Substitutions in a minibinder against a globin from Fulvivirga

The target is a globin from Fulvivirga, and its sequence here may be one domain of the full protein: MDNTLDENLVQKVKDSYGRCLKDGNLIETFYNFFLNSSEEVAAKFADTDFEQQYKLLKHGLNLMILYANQNVVGKAGLTRIQETHNRYHMNIEPYFYDLWRESLIKAVEKHDTKFDEEVKIAWQKLVSFGSDYIIAGY
The starting minibinder has 64 residues: GPIAVLWFTFKELKEMQKLNKRAAKEIKSSKPDDEKSKKEKKFLLSLLYNMIDDLKDIIEKMEQ

Folding the sequences together gives this model.
């Protein structure tokens, strides 16, 4: 697995992310897709304060972008997520990350006015790069 | 209750917040000399300030 992502690919995601945030409720749309992706996902969030959870997800997504950008904050943050999500703590099994990535791409498609196949592939690669790092500690 | 994908303990959030603030301070004081680097600085600061603001609210609630 490659230790870095192409700078142009990362820039494409940064531009798309900015458009999504200006458009509106990216994170809320993500959770609508994610919670409907599986009964097991929905069950994990049954007692969740979503005002707080939206901020945590946005923080996590920002960490993935920073990690892809080779920023120390991103790697430090994803390392902490790796530790808390492993089989000895929250036990977030790898298949949940497939659902997570798919739900995020669907949300980006809904909110990015310039969404196309290149944007889709760029997001897929970036969030796989970040989630693969987390999964490596499972 | 537990958050399936992105969850931090109170201690981890406070440490993350310290790291975010340190990084933002260092980037704010940098003086890039080309347009690509200036845009990168603006992007990184915007991202870090958003992270700092969001964590502030979460940490304050957990201190209750």
């Amino acid at each position: 697995m490659d230790n870095t992502l192409d700078e142009n690919l990362v820039q494409k995601v940064k531009d798309s992310y900015g458009r999504c945030l200006k458009d509106g409720n990216l994170i809320e749309t993500f959770y609508n897709f994610f919670l409907n992706s599986s009964e097991e996902v929905a069950a994990k969030f049954a007692d969740t304060d979503f005002e707080q959870q939206y901020k945590l997800l946005k923080h996590g997504l920002n960490l993935m972008i920073l990690y892809a950008n080779q920023n120390v904050v991103g790697k430090a943050g994803l390392t902490r997520i790796q530790e808390t999500h492993n089989r000895y703590h929250m036990n977030i099994e790898p298949y949940f990350y497939d659902l997570w990535r798919e739900s995020l791409i669907k949300a980006v498609e809904k909110h990015d006015t310039k969404f196309d196949e290149e944007v889709k592939i760029a997001w897929q690669k970036l969030v796989s790069f970040g989630s693969d790092y987390i999964i490596a500690g499972y | 209750g537990p958050i399936a994908v992105l969850w931090f303990t109170f201690k981890e959030l406070k440490e993350m917040q310290k790291l975010n603030k340190r990084a933002a301070k260092e980037i704010k004081s940098s003086k890039p000399d080309d347009e690509k680097s200036k845009k990168e600085k603006k992007f990184l600061l915007s991202l870090l300030y958003n992270m700092i603001d969001d964590l502030k609210d979460i940490i304050e609630k957990m201190e209750q």
All structures and all binding effects described here were computed, and none was measured in a laboratory.

The first variant carried A4N, in the loop at the start of the binder. What A4N did, basically, was leave predicted binding about as it was. The starting design therefore stayed the incumbent, meaning the best design so far, against which each new variant was compared. Ala4 had only grazed the target's Lys44, Phe45 and Met90. Asn4 brushed the target's Gln53 and Leu56 instead. One light set of contacts replaced another, which may be why the polar side chain made little difference.

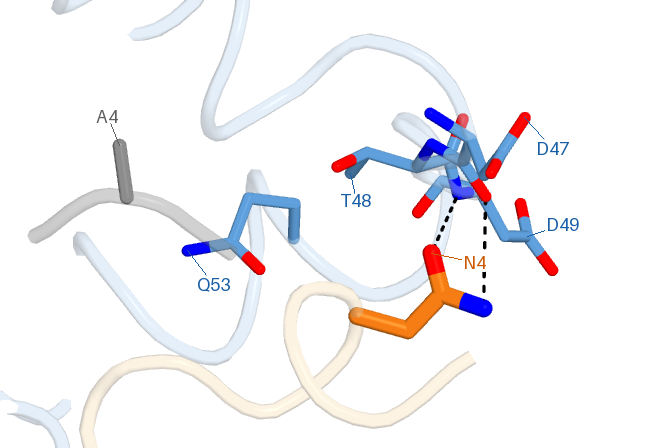
Close-up of A4N, with the old side chain in gray, the new one in orange and the target's Asp47, Thr48, Asp49 and Gln53 in blue; the old binder is laid onto the new pose. Throughout, dashed lines are the polar contacts of just the one model drawn; a bond that most other predictions lack is treated as absent in the text.

Next came N20L, in the binder's first helix. For this binder, N20L was predicted to be roughly binding-neutral, and the incumbent was kept. Asn20 had made slight contact with the target's His59 and Val73, while Leu20 sat firmly against Val73. Elsewhere, however, the binder's Leu48 lost its own contact with Val73, and Met51 lost one with His59. The added hydrophobic contact was probably offset by those losses.

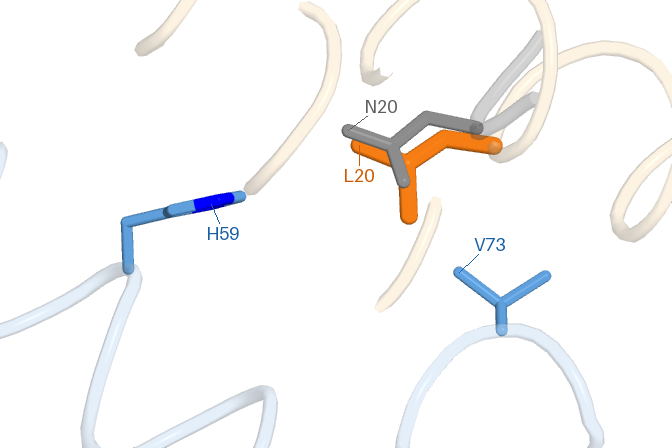
Close-up of N20L beside the target's His59 and Val73.

The next variant combined L47E, L48A and L55A, all in the binder's second helix. The L47E, L48A, L55A variant of this binder was predicted to be a far weaker binder than the incumbent, so none of the three was carried forward. In the incumbent, Leu47 lay against the target's Asn62 and Leu66, Leu48 against Val73, and Leu55 against His59. The model could not place the altered side chains reliably. A charged residue and two small ones had replaced three leucines, so lost hydrophobic contact is a likely cause, but the share of each substitution is unknown.

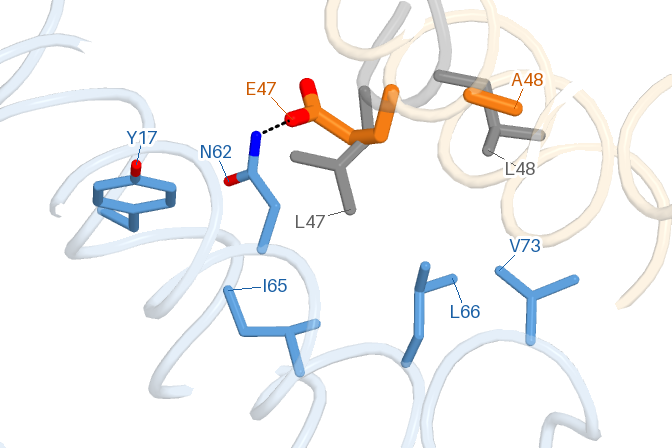
Close-up of L47E and L48A with the target's Tyr17, Asn62, Ile65, Leu66 and Val73.

L48F then changed position 48 alone. Against the target, the L48F form was predicted to perform better than the incumbent, and it became the new incumbent. Leu48 had touched only the target's Val73. Phe48 kept that contact and added Leu66 and Asn71. The larger aromatic side chain probably helped by covering more of this mostly hydrophobic patch. The binder's Phe8 lost its contact with His59 in the same model, so the gain was not free of cost.

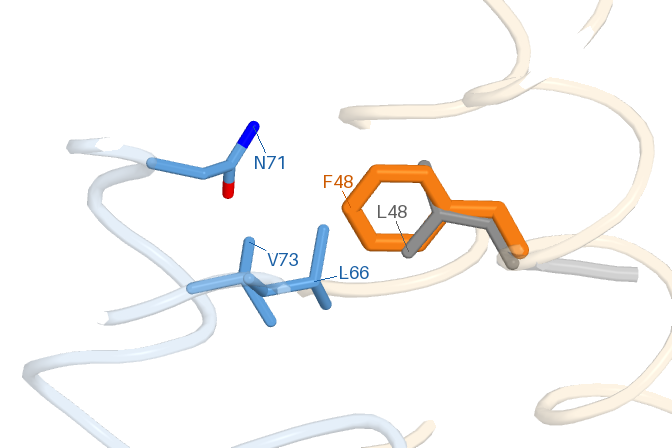
Close-up of L48F with the target's Leu66, Asn71 and Val73.

The following variant was L55Y, further along the second helix. Here is the call for L55Y: predicted binding was down, and by a large margin, so Leu55 was retained. Both Leu55 and Tyr55 rested on the target's His59, so the contact at this position looked unchanged. Nearby, the binder's Met51 lost contact with Leu63 and Lys61 lost contact with Gln52. Tyrosine is bulkier than leucine and has a polar hydroxyl, which may suit this spot poorly, but the contacts do not account for so large a drop.

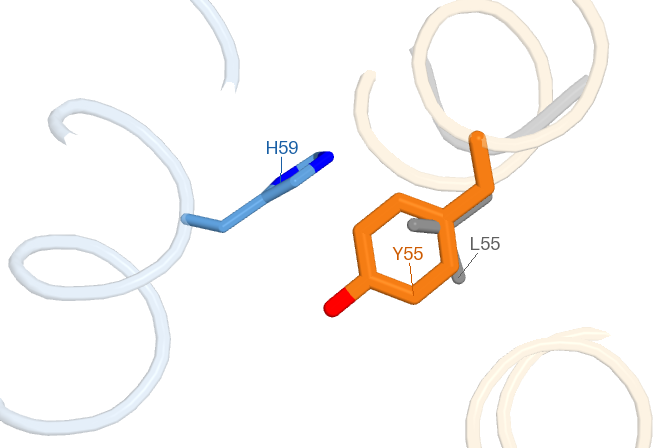
Close-up of L55Y beside the target's His59.

L19F placed an aromatic ring in the first helix. What L19F did, basically, was reduce predicted binding, and severely; the incumbent kept Leu19. Leu19 had lightly touched the target's Val73 and Ala76. Phe19 made equally light contact with Val73 and Arg80. The extra size therefore earned no firmer hold on the target, and it may have been hard to accommodate. Phe48, introduced earlier, also lost its contact with Asn71. These changes are modest beside the size of the predicted loss.

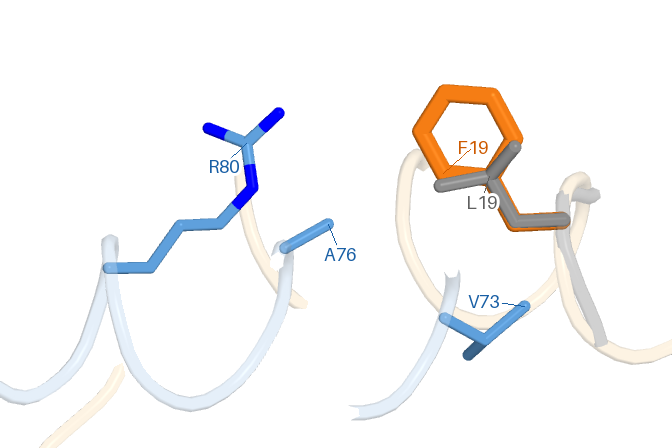
Close-up of L19F with the target's Val73, Ala76 and Arg80.

Three substitutions came together next: L6F in the first loop, L19I in the first helix and E40F in the second. For this binder, the combination of L6F, L19I and E40F was predicted to hinder binding strongly, and all three were dropped. Phe6 reached the target's Leu57, Gly60, Met64, Ile81 and Trp100, where Leu6 had met only Ile81. Ile19 lay against Val73. Glu40 had formed a salt bridge with the target's Lys14 and a hydrogen bond to Asn69, whereas Phe40 held no lasting contact. Losing that charge pairing is a plausible reason for the drop, but this variant alone cannot assign the blame.

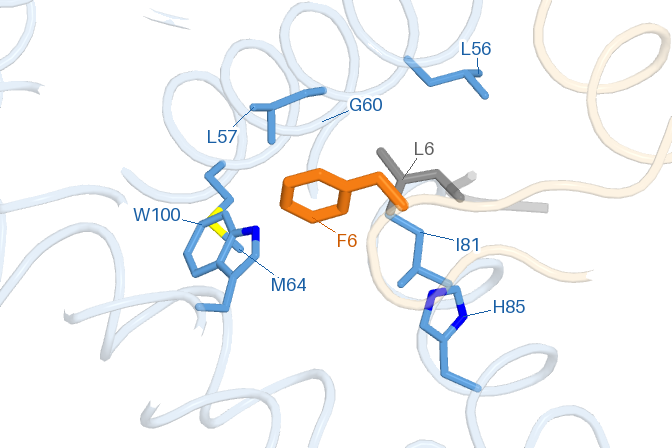
Close-up of L6F with the target's Leu56, Leu57, Gly60, Met64, Ile81, His85 and Trp100.

E12D shortened an acidic side chain in the first helix. The E12D variant of this binder was predicted to be about the same as the incumbent in binding, so Glu12 stayed. Both Glu12 and Asp12 formed a salt bridge with the target's Arg80 and lay against it. Keeping the negative charge probably explains the small effect. The binder's Phe8 gained contact with His59 and Leu63, while Phe48 lost Asn71.

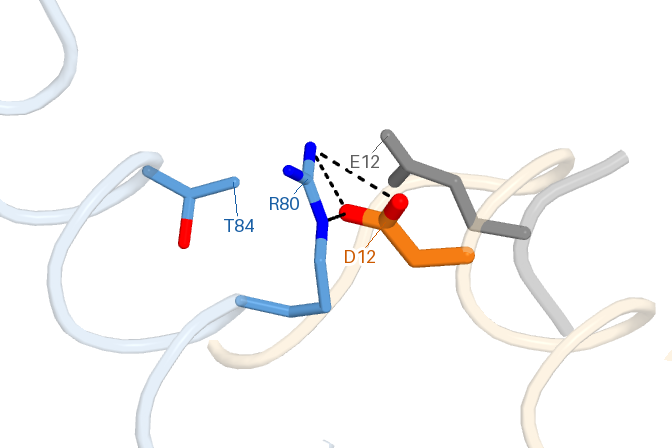
Close-up of E12D with the target's Arg80 and Thr84.

L47W returned to position 47, this time as a single substitution. Against the target, the L47W form was predicted to perform far worse than the incumbent, which kept Leu47. Leu47 sat against the target's Asn62 and Leu66, but the model gave no reliable placement for Trp47. Tryptophan is hydrophobic, as leucine is, but much larger. Too much bulk for the space available is therefore a reasonable inference, though without a trustworthy pose it cannot be checked.

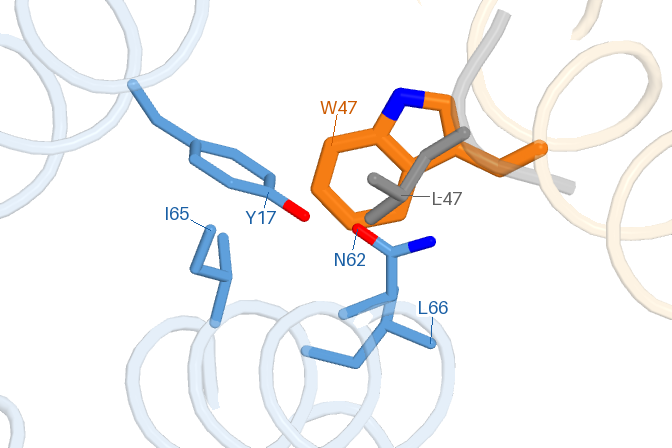
Close-up of L47W with the target's Tyr17, Asn62, Ile65 and Leu66.

The next variant joined F8L in the first loop with N50M and I58L in the second helix. Here is the call for F8L, N50M and I58L: predicted binding was up, and all three entered the new incumbent. Phe8 had rested on the target's Arg80, while Leu8 only skimmed Arg80 and Thr84. Asn50 had hydrogen-bonded to Lys58, and Met50 instead lay against Leu21 and Lys58. Ile58 had met Leu56, and Leu58 added Gln52 and Lys55. Broader contact from the second helix may have outweighed the thinner contact at position 8, but the three effects were never separated.

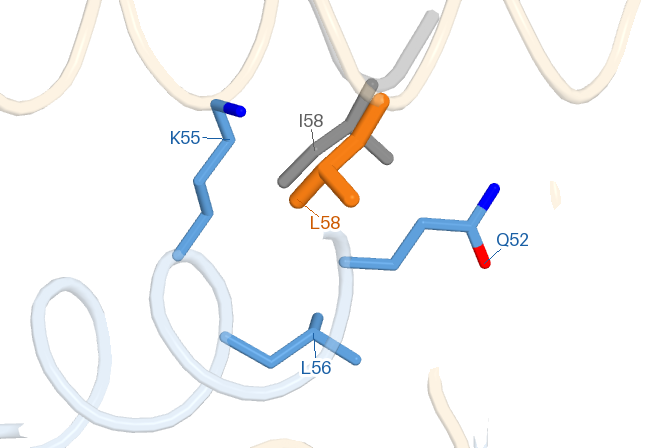
Close-up of I58L with the target's Gln52, Lys55 and Leu56.

L6F was then tried by itself on this incumbent. What L6F did, basically, was boost predicted binding, and it was carried forward. Leu6 had made only slight contact with the target's Gln53 and His85. Phe6 settled among Leu57, Gly60, Met64, Ile81 and Trp100, and its backbone hydrogen-bonded to His85. A large aromatic side chain probably suits this largely hydrophobic site. The result also suggests that L6F was not what spoiled the earlier combination with L19I and E40F, although the rest of the binder had changed in between.

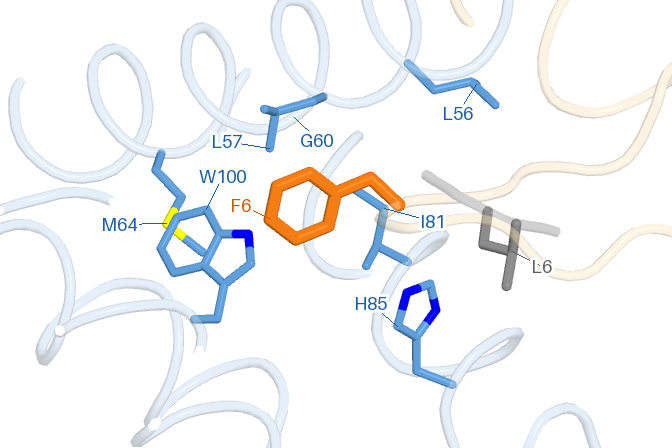
Close-up of L6F in the later design, with the target's Leu56, Leu57, Gly60, Met64, Ile81, His85 and Trp100.

P2N, A4G and V5M altered the first loop together. For this binder, P2N, A4G and V5M were predicted to be close to binding-neutral as a set, and the incumbent was unchanged. Pro2 had no lasting contact, whereas the backbone of Asn2 hydrogen-bonded to the target's Thr48. Gly4 touched the target as lightly as Ala4 had. Met5 gave up Tyr31 but gained Tyr97 and Trp100, and its backbone kept a hydrogen bond to Gln53. The new contacts brought no clear predicted benefit, and the contacts do not show why.

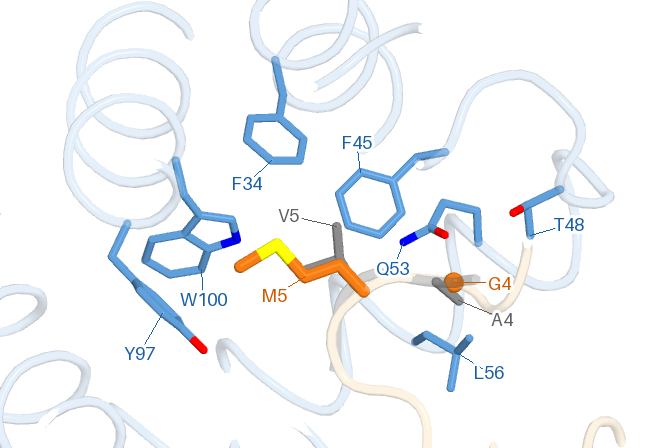
Close-up of V5M and A4G with the target's Phe34, Phe45, Thr48, Gln53, Leu56, Tyr97 and Trp100.

F10L changed a residue at the start of the first helix. The F10L variant of this binder was predicted to be much the same as the incumbent in binding, and Phe10 was kept. Neither Phe10 nor Leu10 held any lasting contact with the target. Replacing one hydrophobic side chain with another away from the interface would be expected to matter little.

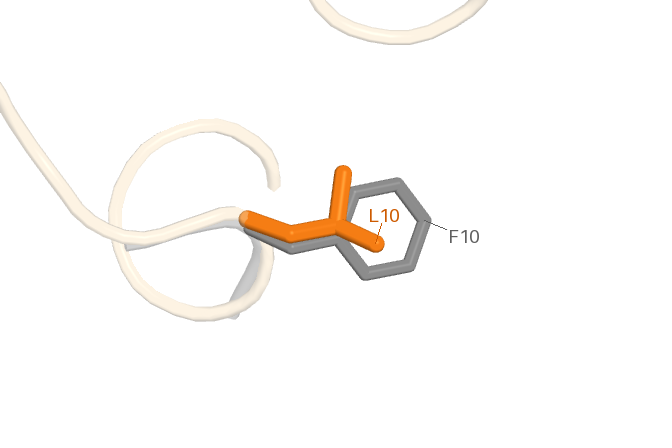
Close-up of F10L, with no target residue near enough to be drawn.

F43H exchanged a hydrophobic ring in the second helix for a more polar one. Against the target, the F43H form was predicted to perform far worse than the incumbent, so Phe43 remained. Phe43 had lain against the target's Lys14 and Ile65, but His43 kept only Lys14. The weaker hydrophobic character of histidine probably counts against it beside Ile65. Two other contacts also vanished: the binder's Glu12 with Arg80, and the salt bridge between its Lys39 and the target's Asp15.

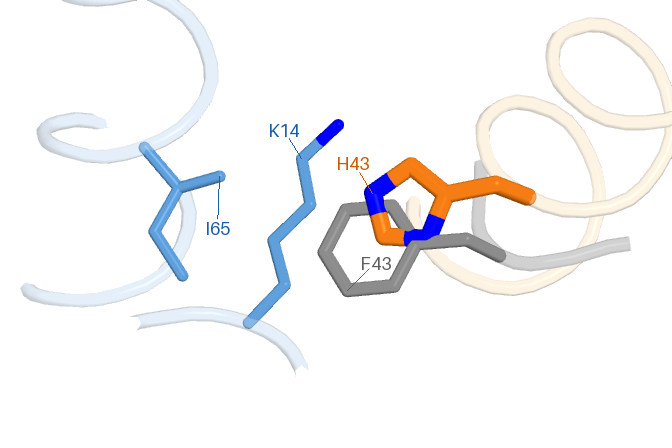
Close-up of F43H with the target's Lys14 and Ile65.

The next variant combined E12V in the first helix with F48W and D54S in the second. Here is the call for E12V, F48W and D54S: predicted binding was sharply down, and none was carried forward. Val12 still touched the target's Arg80, but without a negative charge. Trp48 kept Leu66 and Val73 while losing Asn71. Ser54 stayed against Lys55 but lost the salt bridge that Asp54 had made with Lys58. Removing two acidic side chains near basic target residues may have contributed, yet the fault cannot be pinned on any one substitution.

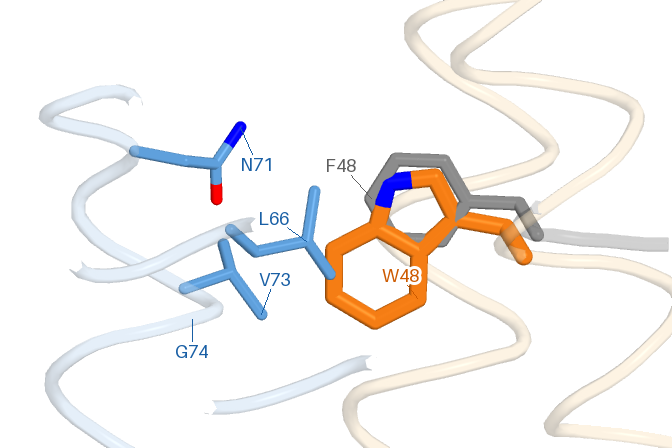
Close-up of F48W with the target's Leu66, Asn71, Val73 and Gly74.

V5M was also tested alone. What V5M did, basically, was leave predicted binding about level, so Val5 stayed in the incumbent. Val5 had touched the target's Tyr31, Phe34, Phe45 and Gln53. Met5 kept the two phenylalanines, and added Tyr97 and Trp100 in place of the other two. Its backbone hydrogen bond to Gln53 survived. Both side chains are hydrophobic, and the exchange of contacts appears to have been roughly even.

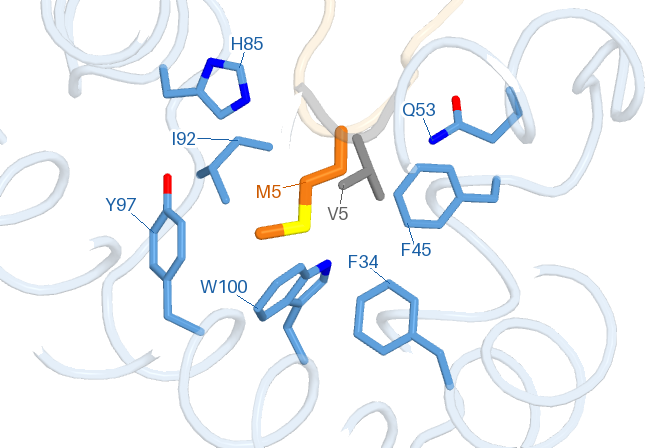
Close-up of V5M with the target's Phe34, Phe45, Gln53, His85, Ile92, Tyr97 and Trp100.

K61A removed a positive charge near the end of the second helix. For this binder, K61A was predicted to be nearly binding-neutral, and Lys61 was retained. Lys61 had formed a salt bridge with the target's Asp49, while Ala61 rested on Gln52 instead. That salt bridge seems to contribute little on balance, perhaps because the new contact made up for it.

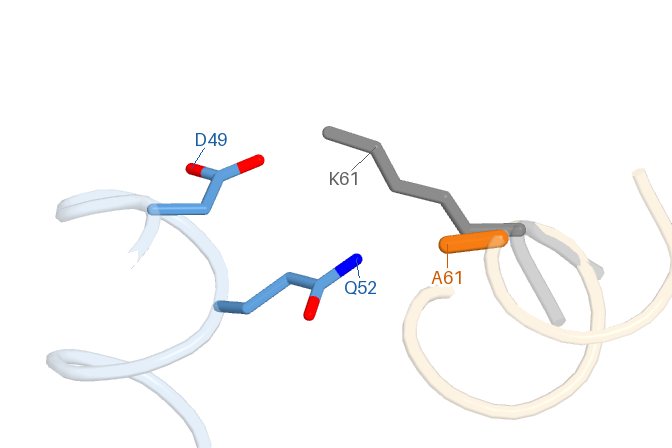
Close-up of K61A with the target's Asp49 and Gln52.

The overall best was the variant that added L6F to a binder already carrying L48F, F8L, N50M and I58L. It was predicted to bind far more strongly than the starting design: GPIAVFWLTFKELKEMQKLNKRAAKEIKSSKPDDEKSKKEKKFLLSLFYMMIDDLKDLIEKMEQ

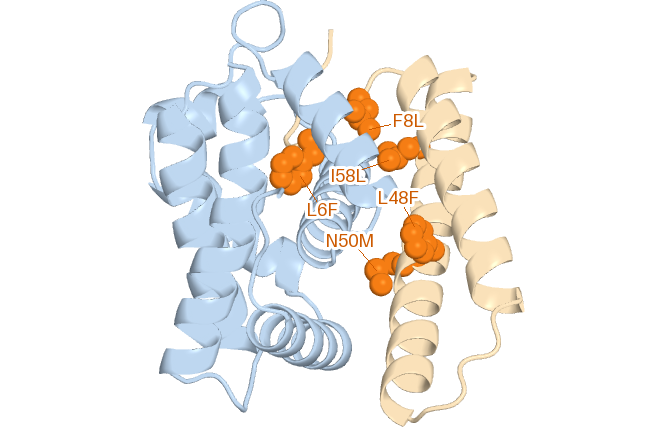
The whole final complex, with the target in pale blue, the binder in pale orange and the side chains that differ from the start shown as orange spheres.

What this target wants, as far as the predictions go, is a well-fitted hydrophobic face with charges matched around it. They favor phenylalanine at position 6, among the target's Leu57, Met64, Ile81 and Trp100, and at position 48, against Leu66, Asn71 and Val73. They also favor keeping Phe43 beside Ile65, since histidine there was costly. Leucine is the safer choice at positions 19, 47 and 55: a larger aromatic residue at each, tried singly, was predicted to be much worse. More bulk is therefore not a general remedy. Leu8, Met50 and Leu58 are favored as a group, with their separate merits unknown.

Around that face, acidic residues suit the target's basic ones: Glu15 and Glu12 near Arg80, Glu40 near Lys14, Asp54 near Lys58 and Asp57 near Lys55. Lys36 and Lys39 answer the target's Glu7 and Asp15. Aspartate served as well as glutamate at position 12. Losing the charge at 12, 40 or 54 appeared only in poor combinations, so caution there is sensible but not proven. Lys61 looks dispensable, and positions 4, 5, 10 and 20 tolerated the changes tried. The predictions favor avoiding polar replacements within the hydrophobic face and oversized side chains where leucine already fits.